User: The target is dihydrofolate reductase: MIQCVFAIGDTKMSDENWAFGFKGGLPWGRPIKKDMENFKMRTMGDVDLAAVVMGRNTFESLPKALEGRVNVVVSTDTSKPAPKAKNGDQPDVYTAITNDGGLKELLEVIEKLQGLVSVIGGPSLIEKAVDFADRIVLTYVQRAGINDPFEYDVGISKEMIQELYFDFATKEEHNYFLDDYLISEQILERKKA

The starting nanobody is: QVQLVESGGGLVQPGGSLRLSCAASGRDFSKKIMNWVRQPPGKGLEWVSGISKDGKKKTYADSVEGRFTIIRDNDKKMVYLQMTSLKTEDTAVYYCAKGGFGPFPRLFEYEGQGTQVTVSS

Here is the predicted structure of the unmutated complex.
Amino acid sequence: MIQCVFAIGDTKMSDENWAFGFKGGLPWGRPIKKDMENFKMRTMGDVDLAAVVMGRNTFESLPKALEGRVNVVVSTDTSKPAPKAKNGDQPDVYTAITNDGGLKELLEVIEKLQGLVSVIGGPSLIEKAVDFADRIVLTYVQRAGINDPFEYDVGISKEMIQELYFDFATKEEHNYFLDDYLISEQILERKKA
Amino acid sequence: QVQLVESGGGLVQPGGSLRLSCAASGRDFSKKIMNWVRQPPGKGLEWVSGISKDGKKKTYADSVEGRFTIIRDNDKKMVYLQMTSLKTEDTAVYYCAKGGFGPFPRLFEYEGQGTQVTVSS
């Protein structure tokens, strides 16, 4: 199973992007407990040891390496030292990917070895990985107030996100009202060829 | 920059048909995903249908699948919603919108003009 697992925040209707990151963290500031529990459950799955794949900036934004999962960081330039999480943890794997063919091969190898691989960020890596994913776990976070969008400095294209729904069908939808947030987790599966 | 003007709404009996039209102005129409959304009386905005840039891929809300058809004409800068087998629950103001919509729950008010569809016996 190759999947993408990520969360996006609400933005103004006129914005071309959903909110992905703000000041090296989440657009909503503090982690939302239910979102973090769902993320852990979805990225761990039912396999012995799942993998997570991410870019440098995403790993550096983590408080610590993601426990119970193989942390794989991909970069266009591995001449730099491996990134560190905020607590100083290093990734389990640090490798160079310079094109989409190399990403596909990496994901297929990890899938074969681990059974489950999740691409979790950032936006440019997700945009490439969706072409190879069997499943997408997409969380949408919205403040309960009317017209209360998130600030962001890292965005993900609204059109790219909508394009997923042409090739993927919604199989599950889970909605939560928690801590002044509306949270929608959708499980999307690729339509049969 | 892109203005969207909806038309073709009206009063129709249950089981009837209507064709909504959306006229776009602007040069980027063929570069955008297009959507129909609706606002039922006293309710929030509900996504109805989306169509890919080239018009070849279409998606629908479960409530309208098999009854509604979205069509686009990039040369004329038009989007259409062909509605058949209309039900009273299809009563709403219908809006077209460019890209960035999807089947997410949203809590917001829509400020466009739209076109009214009323399904009543």
């Amino acid at each position: 199973m190759i999947q993408c697992v990520f969360a996006i925040g609400d933005t103004k209707m006129s914005d071309e992007n959903w909110a992905f990151g703000f000041k090296g963290g989440l657009p909503w500031g503090r982690p939302i407990k239910k979102d973090m529990e769902n993320f852990k459950m979805r990225t761990m799955g039912d396999v012995d040891l799942a993998a997570v794949v991410m870019g440098r900036n995403t790993f550096e934004s983590l408080p610590k390496a993601l426990e119970g999962r193989v942390n794989v960081v991909v970069s266009t330039d591995t001449s730099k030292p491996a990134p560190k999480a905020k607590n100083g943890d290093q990734p389990d794997v640090y490798t160079a990917i310079t094109n989409d063919g190399g990403l596909k091969e990496l994901l297929e190898v990890i899938e074969k070895l681990q059974g489950l691989v999740s691409v979790i960020g950032g936006p440019s890596l997700i945009e490439k990985a969706v072409d190879f994913a069997d499943r997408i776990v997409l969380t949408y976070v919205q403040r309960a107030g009317i017209n209360d969008p998130f600030e962001y400095d890292v965005g993900i294209s609204k059109e790219m996100i909508q394009e997923l729904y042409f090739d993927f069908a919604t199989k599950e939808e889970h909605n939560y009202f928690l801590d002044d947030y509306l949270i929608s987790e959708q499980i999307l599966e690729r339509k049969k060829a | 920059q892109v203005q969207l003007v909806e038309s073709g709404g009206g009063l129709v009996q249950p089981g009837g048909s209507l064709r909504l039209s959306c006229a776009a102005s602007g040069r980027d129409f063929s570069k955008k995903i297009m959507n129909w959304v609706r606002q039922p009386p006293g309710k929030g905005l509900e996504w109805v249908s989306g169509i890919s840039k080239d018009g070849k891929k279409k998606t629908y809300a479960d409530s309208v699948e098999g009854r509604f058809t979205i069509i686009r004409d990039n040369d004329k800068k038009m989007v259409y919603l062909q509605m058949t087998s209309l039900k009273t629950e299809d009563t709403a103001v219908y809006y077209c919108a460019k890209g960035g919509f999807g089947p997410f729950p949203r809590l917001f008010e829509y400020e466009g003009q739209g076109t009214q569809v009323t399904v009543s016996s």

How does it sit on the target?

Model: The predictions give it no reliable placement. Every structure here, and every gain, loss or neutral effect, is a computational estimate rather than a measurement. Residues are numbered sequentially along each chain, not by an antibody scheme. Each trial changes the binder and is compared with the reference, the best design so far.

User: What happens with isoleucine 51 to serine, glycine 99 to lysine and phenylalanine 104 to leucine?

Model: Predicted affinity decreases. Neither version has a dependable pose, so contacts cannot explain the loss.

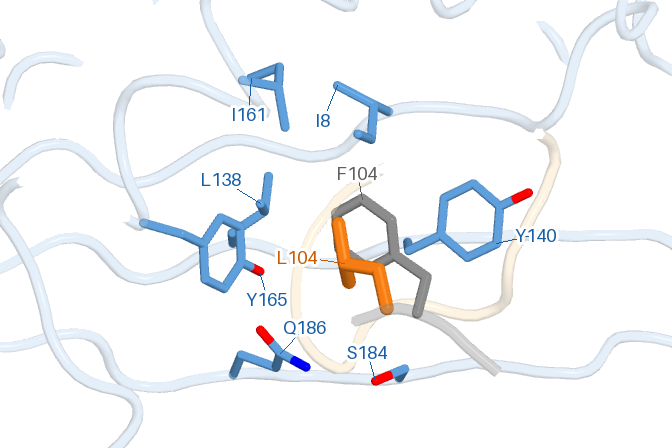
Phenylalanine 104 to leucine, with the old side chain gray, the new one orange and target residues, including Tyr140 and Tyr165, blue. Each close-up shows one of several predicted models, with close polar atoms joined by dashes; a bond that most other predictions lack is treated as absent in the text.

User: And isoleucine 33 to arginine, proline 105 to leucine and arginine 106 to histidine?

Model: The combination is computed to be unfavorable and is dropped. Placement stays uncertain, leaving the cause unknown.

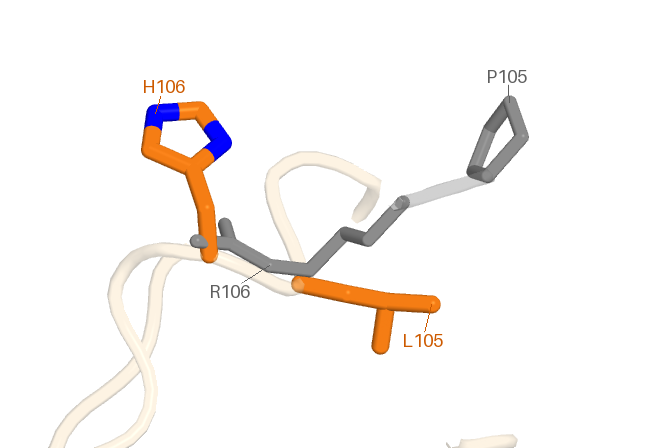
Arginine 106 to histidine and proline 105 to leucine, with no target residue nearby.

User: What about lysine 57 to tyrosine?

Model: This is predicted to weaken binding, so lysine stays. An aromatic ring replaces a positive charge, but neither has identifiable partners.

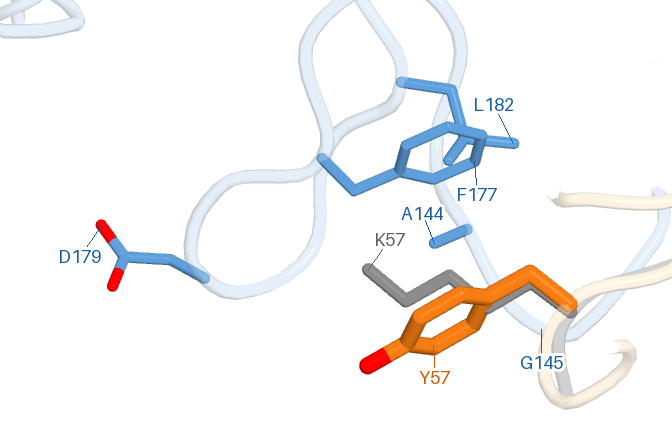
Lysine 57 to tyrosine, with target Phe177, Asp179 and Leu182.

User: Proline 105 to tyrosine?

Model: The predicted effect is neutral, and the pose remains unresolved. The reference keeps proline.

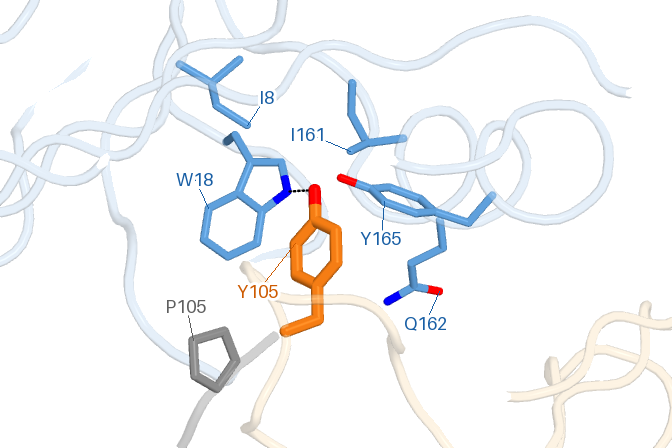
Proline 105 to tyrosine, with target Trp18, Ile161 and Tyr165.

User: How does proline 103 to tryptophan fare?

Model: Predicted affinity is about the same. The bulky ring brings no settled placement and is not kept.

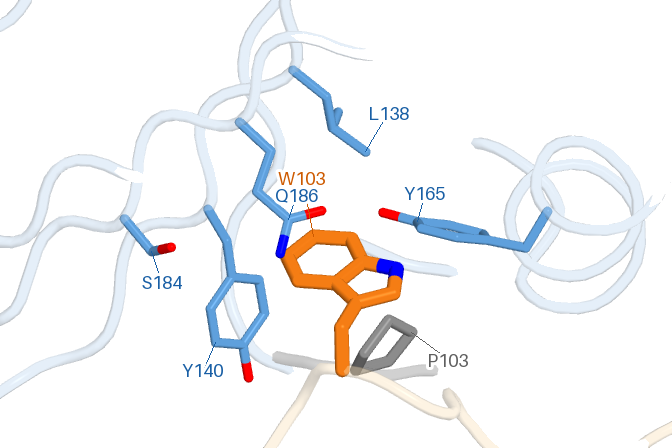
Proline 103 to tryptophan, with target Tyr140, Tyr165 and Gln186.

User: And phenylalanine 101 to proline?

Model: It is computed to be neutral. A credible pose does appear, with binder Pro101 against target Gln162, Tyr165 and Phe166, but without a predicted gain the start remains the reference.

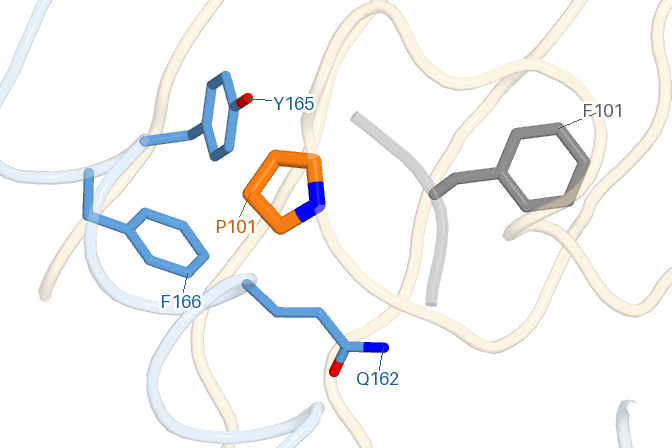
Phenylalanine 101 to proline, with target Gln162, Tyr165 and Phe166.

User: Isoleucine 51 to phenylalanine?

Model: That gives a poorer predicted binder, with no trustworthy contacts to say why. Isoleucine stays.

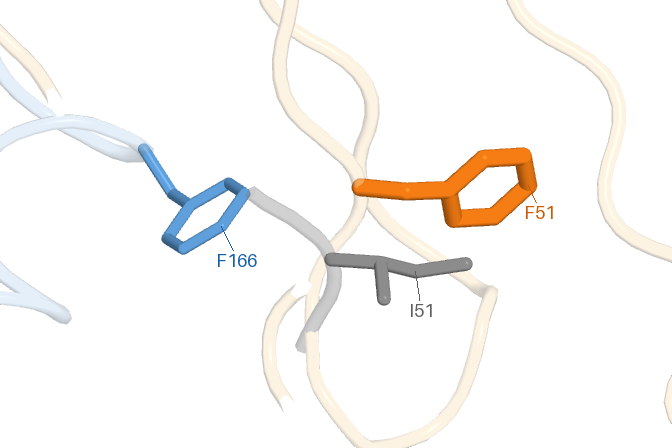
Isoleucine 51 to phenylalanine, with target Phe166.

User: What does proline 103 to phenylalanine do?

Model: Predicted binding is essentially unchanged, as with tryptophan there. The pose is still uncertain, and proline remains.

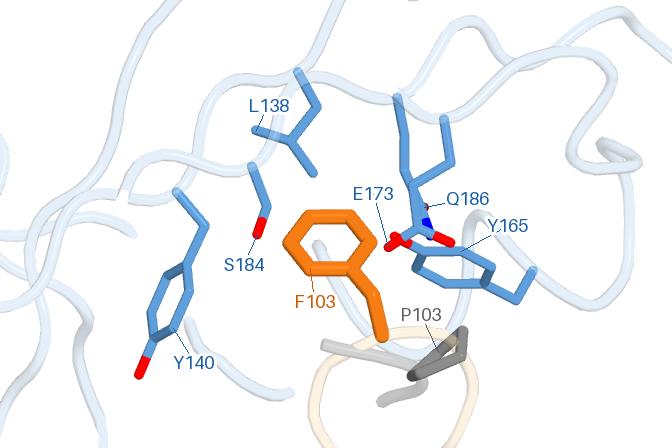
Proline 103 to phenylalanine, with target Tyr140, Tyr165 and Gln186.

User: Arginine 106 to glycine?

Model: The predicted effect is negative, so arginine is retained. Glycine removes a charge and loosens the backbone, but no reliable structure shows whether either matters.

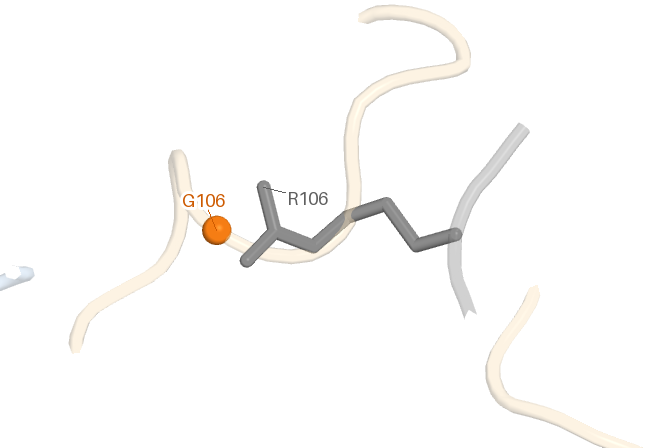
Arginine 106 to glycine, with no target residue nearby.

User: How about asparagine 35 to serine, lysine 57 to glutamine and glycine 100 to tyrosine?

Model: Together they are predicted to weaken binding and are discarded. The unresolved pose offers no explanation.

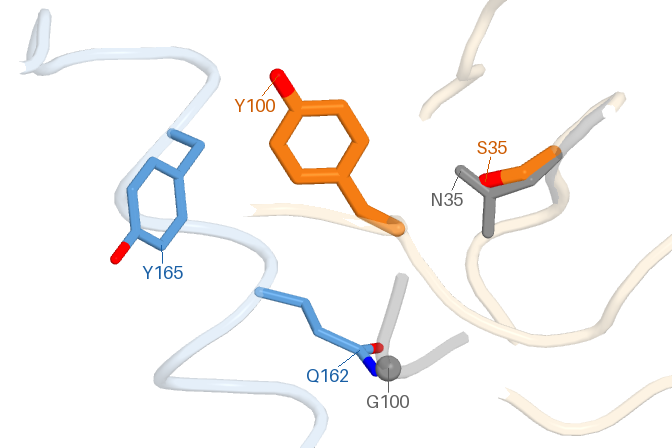
Glycine 100 to tyrosine and asparagine 35 to serine, with target Gln162 and Tyr165.

User: And phenylalanine 101 to methionine?

Model: Predicted affinity increases, making this the reference. The binder now has a defined pose, in which its Met101 rests against target Met13 and forms a backbone hydrogen bond to target Gln162. A flexible hydrophobic chain may fit here more easily than the rings of phenylalanine or proline.

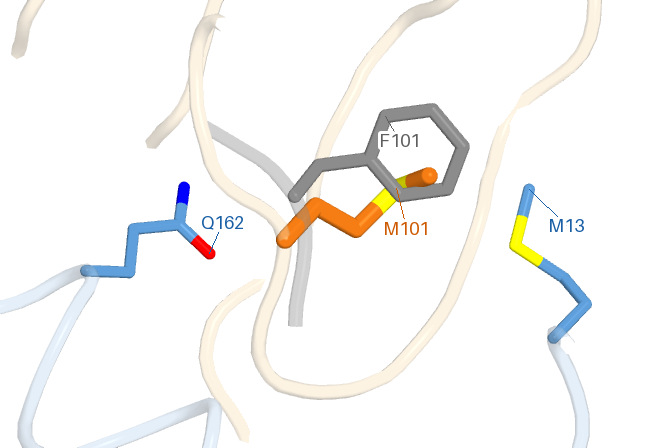
Phenylalanine 101 to methionine, with target Met13 and Gln162.

User: What about glycine 102 to proline?

Model: This is computed to be strongly favorable and joins Met101 in the reference. Binder Gly102 only grazes target Trp18, whereas Pro102 lies against target Tyr165, and the binder repositions.

Binder Lys53 now meets target Glu159, binder Thr59 hydrogen-bonds to target Lys191, and binder Met101 reaches target Trp18. In exchange, target Gln162 loses its hydrogen bonds with binder Asn35 and Met101, and binder Tyr110 leaves target Met13. Proline probably stiffens the loop in a useful shape while offering a nonpolar surface to the aromatic ring.

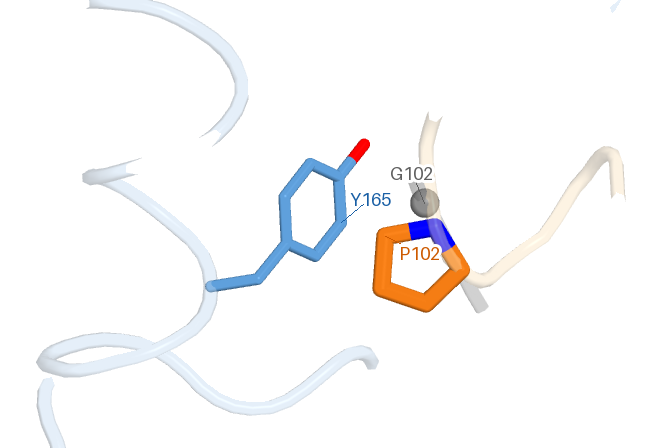
Glycine 102 to proline, with target Tyr165 and the old binder overlaid on the new pose.

User: Serine 30 to aspartate?

Model: The predicted effect is neutral, and serine stays. Neither residue touches the target consistently, which may be why the added charge matters little.

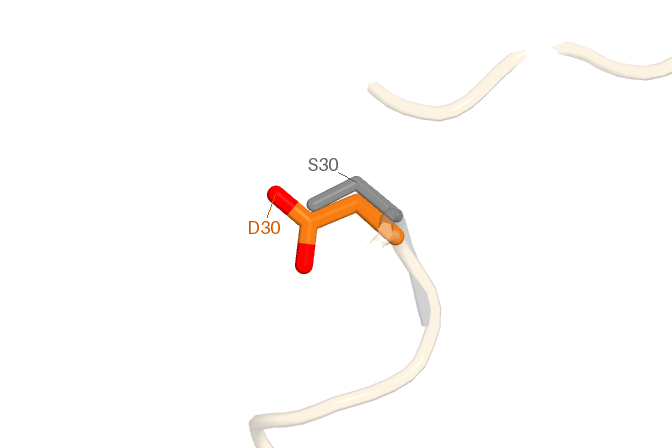
Serine 30 to aspartate, with no target residue nearby.

User: What happens with lysine 58 to isoleucine, methionine 101 to glutamine and glutamate 109 to leucine?

Model: Predicted affinity decreases sharply, and none is kept. In the reference, binder Met101 nestles among target Ile8, Trp18, Tyr140, Ile161 and Tyr165. Binder Glu109 leans on target Met13, while binder Lys58 brushes target Phe166 and Lys191. With the changes, the pose becomes unreliable. Polar glutamine in that hydrophobic pocket is a plausible cause, though the trial does not isolate it.

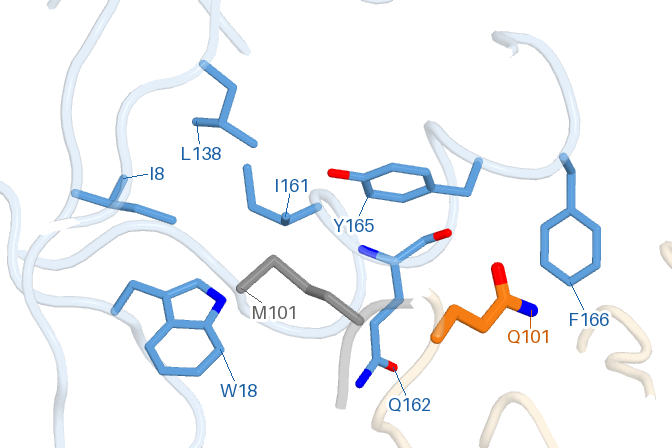
Methionine 101 to glutamine, with target Ile8, Trp18, Ile161 and Tyr165.

User: And lysine 32 to leucine, lysine 58 to threonine and phenylalanine 104 to histidine?

Model: The set is predicted to strengthen binding, and all three enter the reference. Binder Phe104 sits against target Tyr140, Ser184 and Gln186. His104 keeps the tyrosine contact and hydrogen-bonds to the other two, suggesting that a ring with polar nitrogens suits this partly polar patch.

Binder position 32 still lacks a lasting contact, position 58 still skims target Phe166 and Lys191, and binder Ile33 loses touch with target Gln162. Histidine offers the clearest explanation, but the gain belongs to the set.

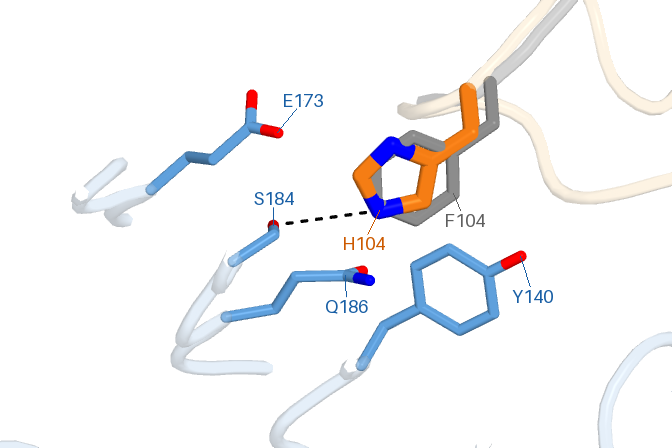
Phenylalanine 104 to histidine, with target Tyr140, Ser184 and Gln186.

User: How does proline 102 to phenylalanine fare?

Model: It makes a far poorer predicted binder, so proline stays. Binder Phe102 preserves the contact with target Tyr165 and even adds a backbone hydrogen bond to it, but binder His104 loses its hydrogen bonds to target Ser184 and Gln186. With both glycine and phenylalanine faring much worse, proline's value probably lies in shaping the loop.

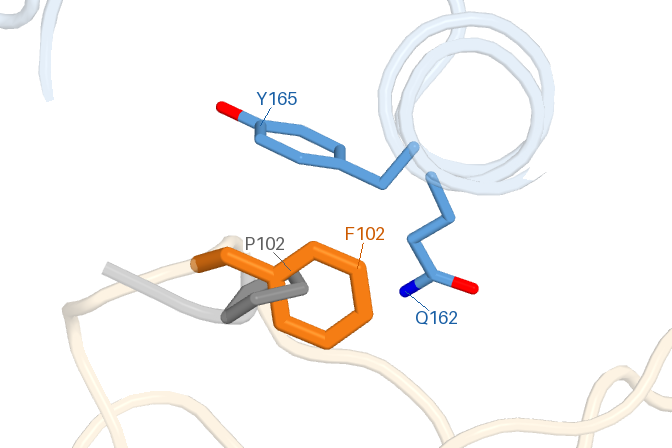
Proline 102 to phenylalanine, with target Gln162 and Tyr165.

User: What about serine 52 to asparagine, threonine 59 to asparagine and arginine 106 to leucine?

Model: Predicted affinity holds roughly level, and the reference stands. Binder position 52 contacts target Phe166 either way. Like threonine, binder Asn59 touches target Tyr165 and Phe166 and hydrogen-bonds to the Tyr165 backbone, but it lacks the bond to target Lys191. Binder position 106 stays at the fringe of target Met13, and binder Ile33 gains contact with target Glu163. These small differences may cancel.

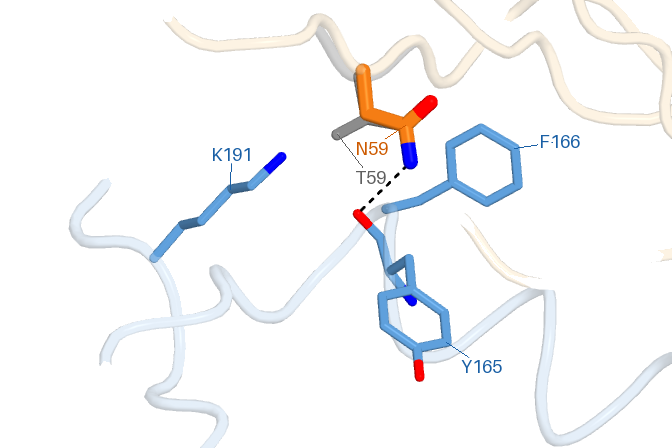
Threonine 59 to asparagine, with target Tyr165, Phe166 and Lys191.

User: And isoleucine 33 to asparagine, glycine 99 to tyrosine and glycine 100 to histidine?

Model: The predicted effect is strongly negative, and the set is dropped. In the reference, binder Ile33 presses on target Phe166, while binder Gly99 makes a backbone hydrogen bond to target Gln162, which binder Gly100 lightly touches. The variant cannot be placed reliably. Losing a hydrophobic contact or crowding the glycine positions could be responsible.

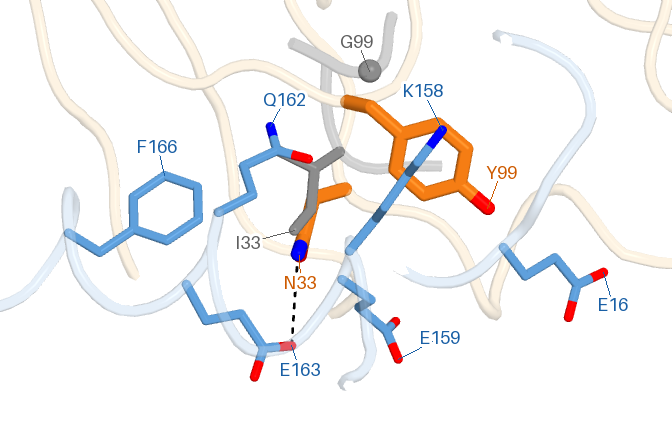
Isoleucine 33 to asparagine and glycine 99 to tyrosine, with target Gln162, Glu163 and Phe166.

User: Which design is best overall?

Model: The one carrying Leu32, Thr58, Met101, Pro102 and His104. It is a far better predicted binder than the start, with a confidently modelled interface.

Its sequence is: QVQLVESGGGLVQPGGSLRLSCAASGRDFSKLIMNWVRQPPGKGLEWVSGISKDGKKTTYADSVEGRFTIIRDNDKKMVYLQMTSLKTEDTAVYYCAKGGMPPHPRLFEYEGQGTQVTVSS

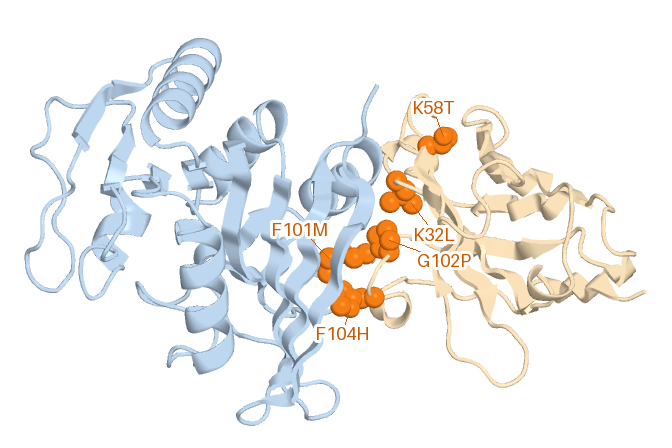
The whole complex, with the target pale blue, the binder pale orange and side chains that differ from the start as orange spheres.

User: What does this target want from a binder?

Model: The predictions favor a firmly shaped loop against the target's Trp18, Tyr140, Ile161 and Tyr165. On the binder, that means flexible, hydrophobic methionine at 101 and rigid proline at 102, the best-supported choices, with Pro103 and Leu107 adding nonpolar contact. A hydrogen-bonding ring at 104 appears to suit target Ser184 and Gln186.

Nearby, binder Ile33, Ser52, Lys57 and Thr59 surround target Phe166, with small polar side chains tolerated at 52 and 59. Binder Lys53 and Lys57 form salt bridges with target Glu159 and Asp167, respectively.

The predictions disfavor glycine or phenylalanine at binder position 102. Less certainly, since these changes come in groups, they argue against polar amides at 33 and 101 and bulky side chains at 99 and 100.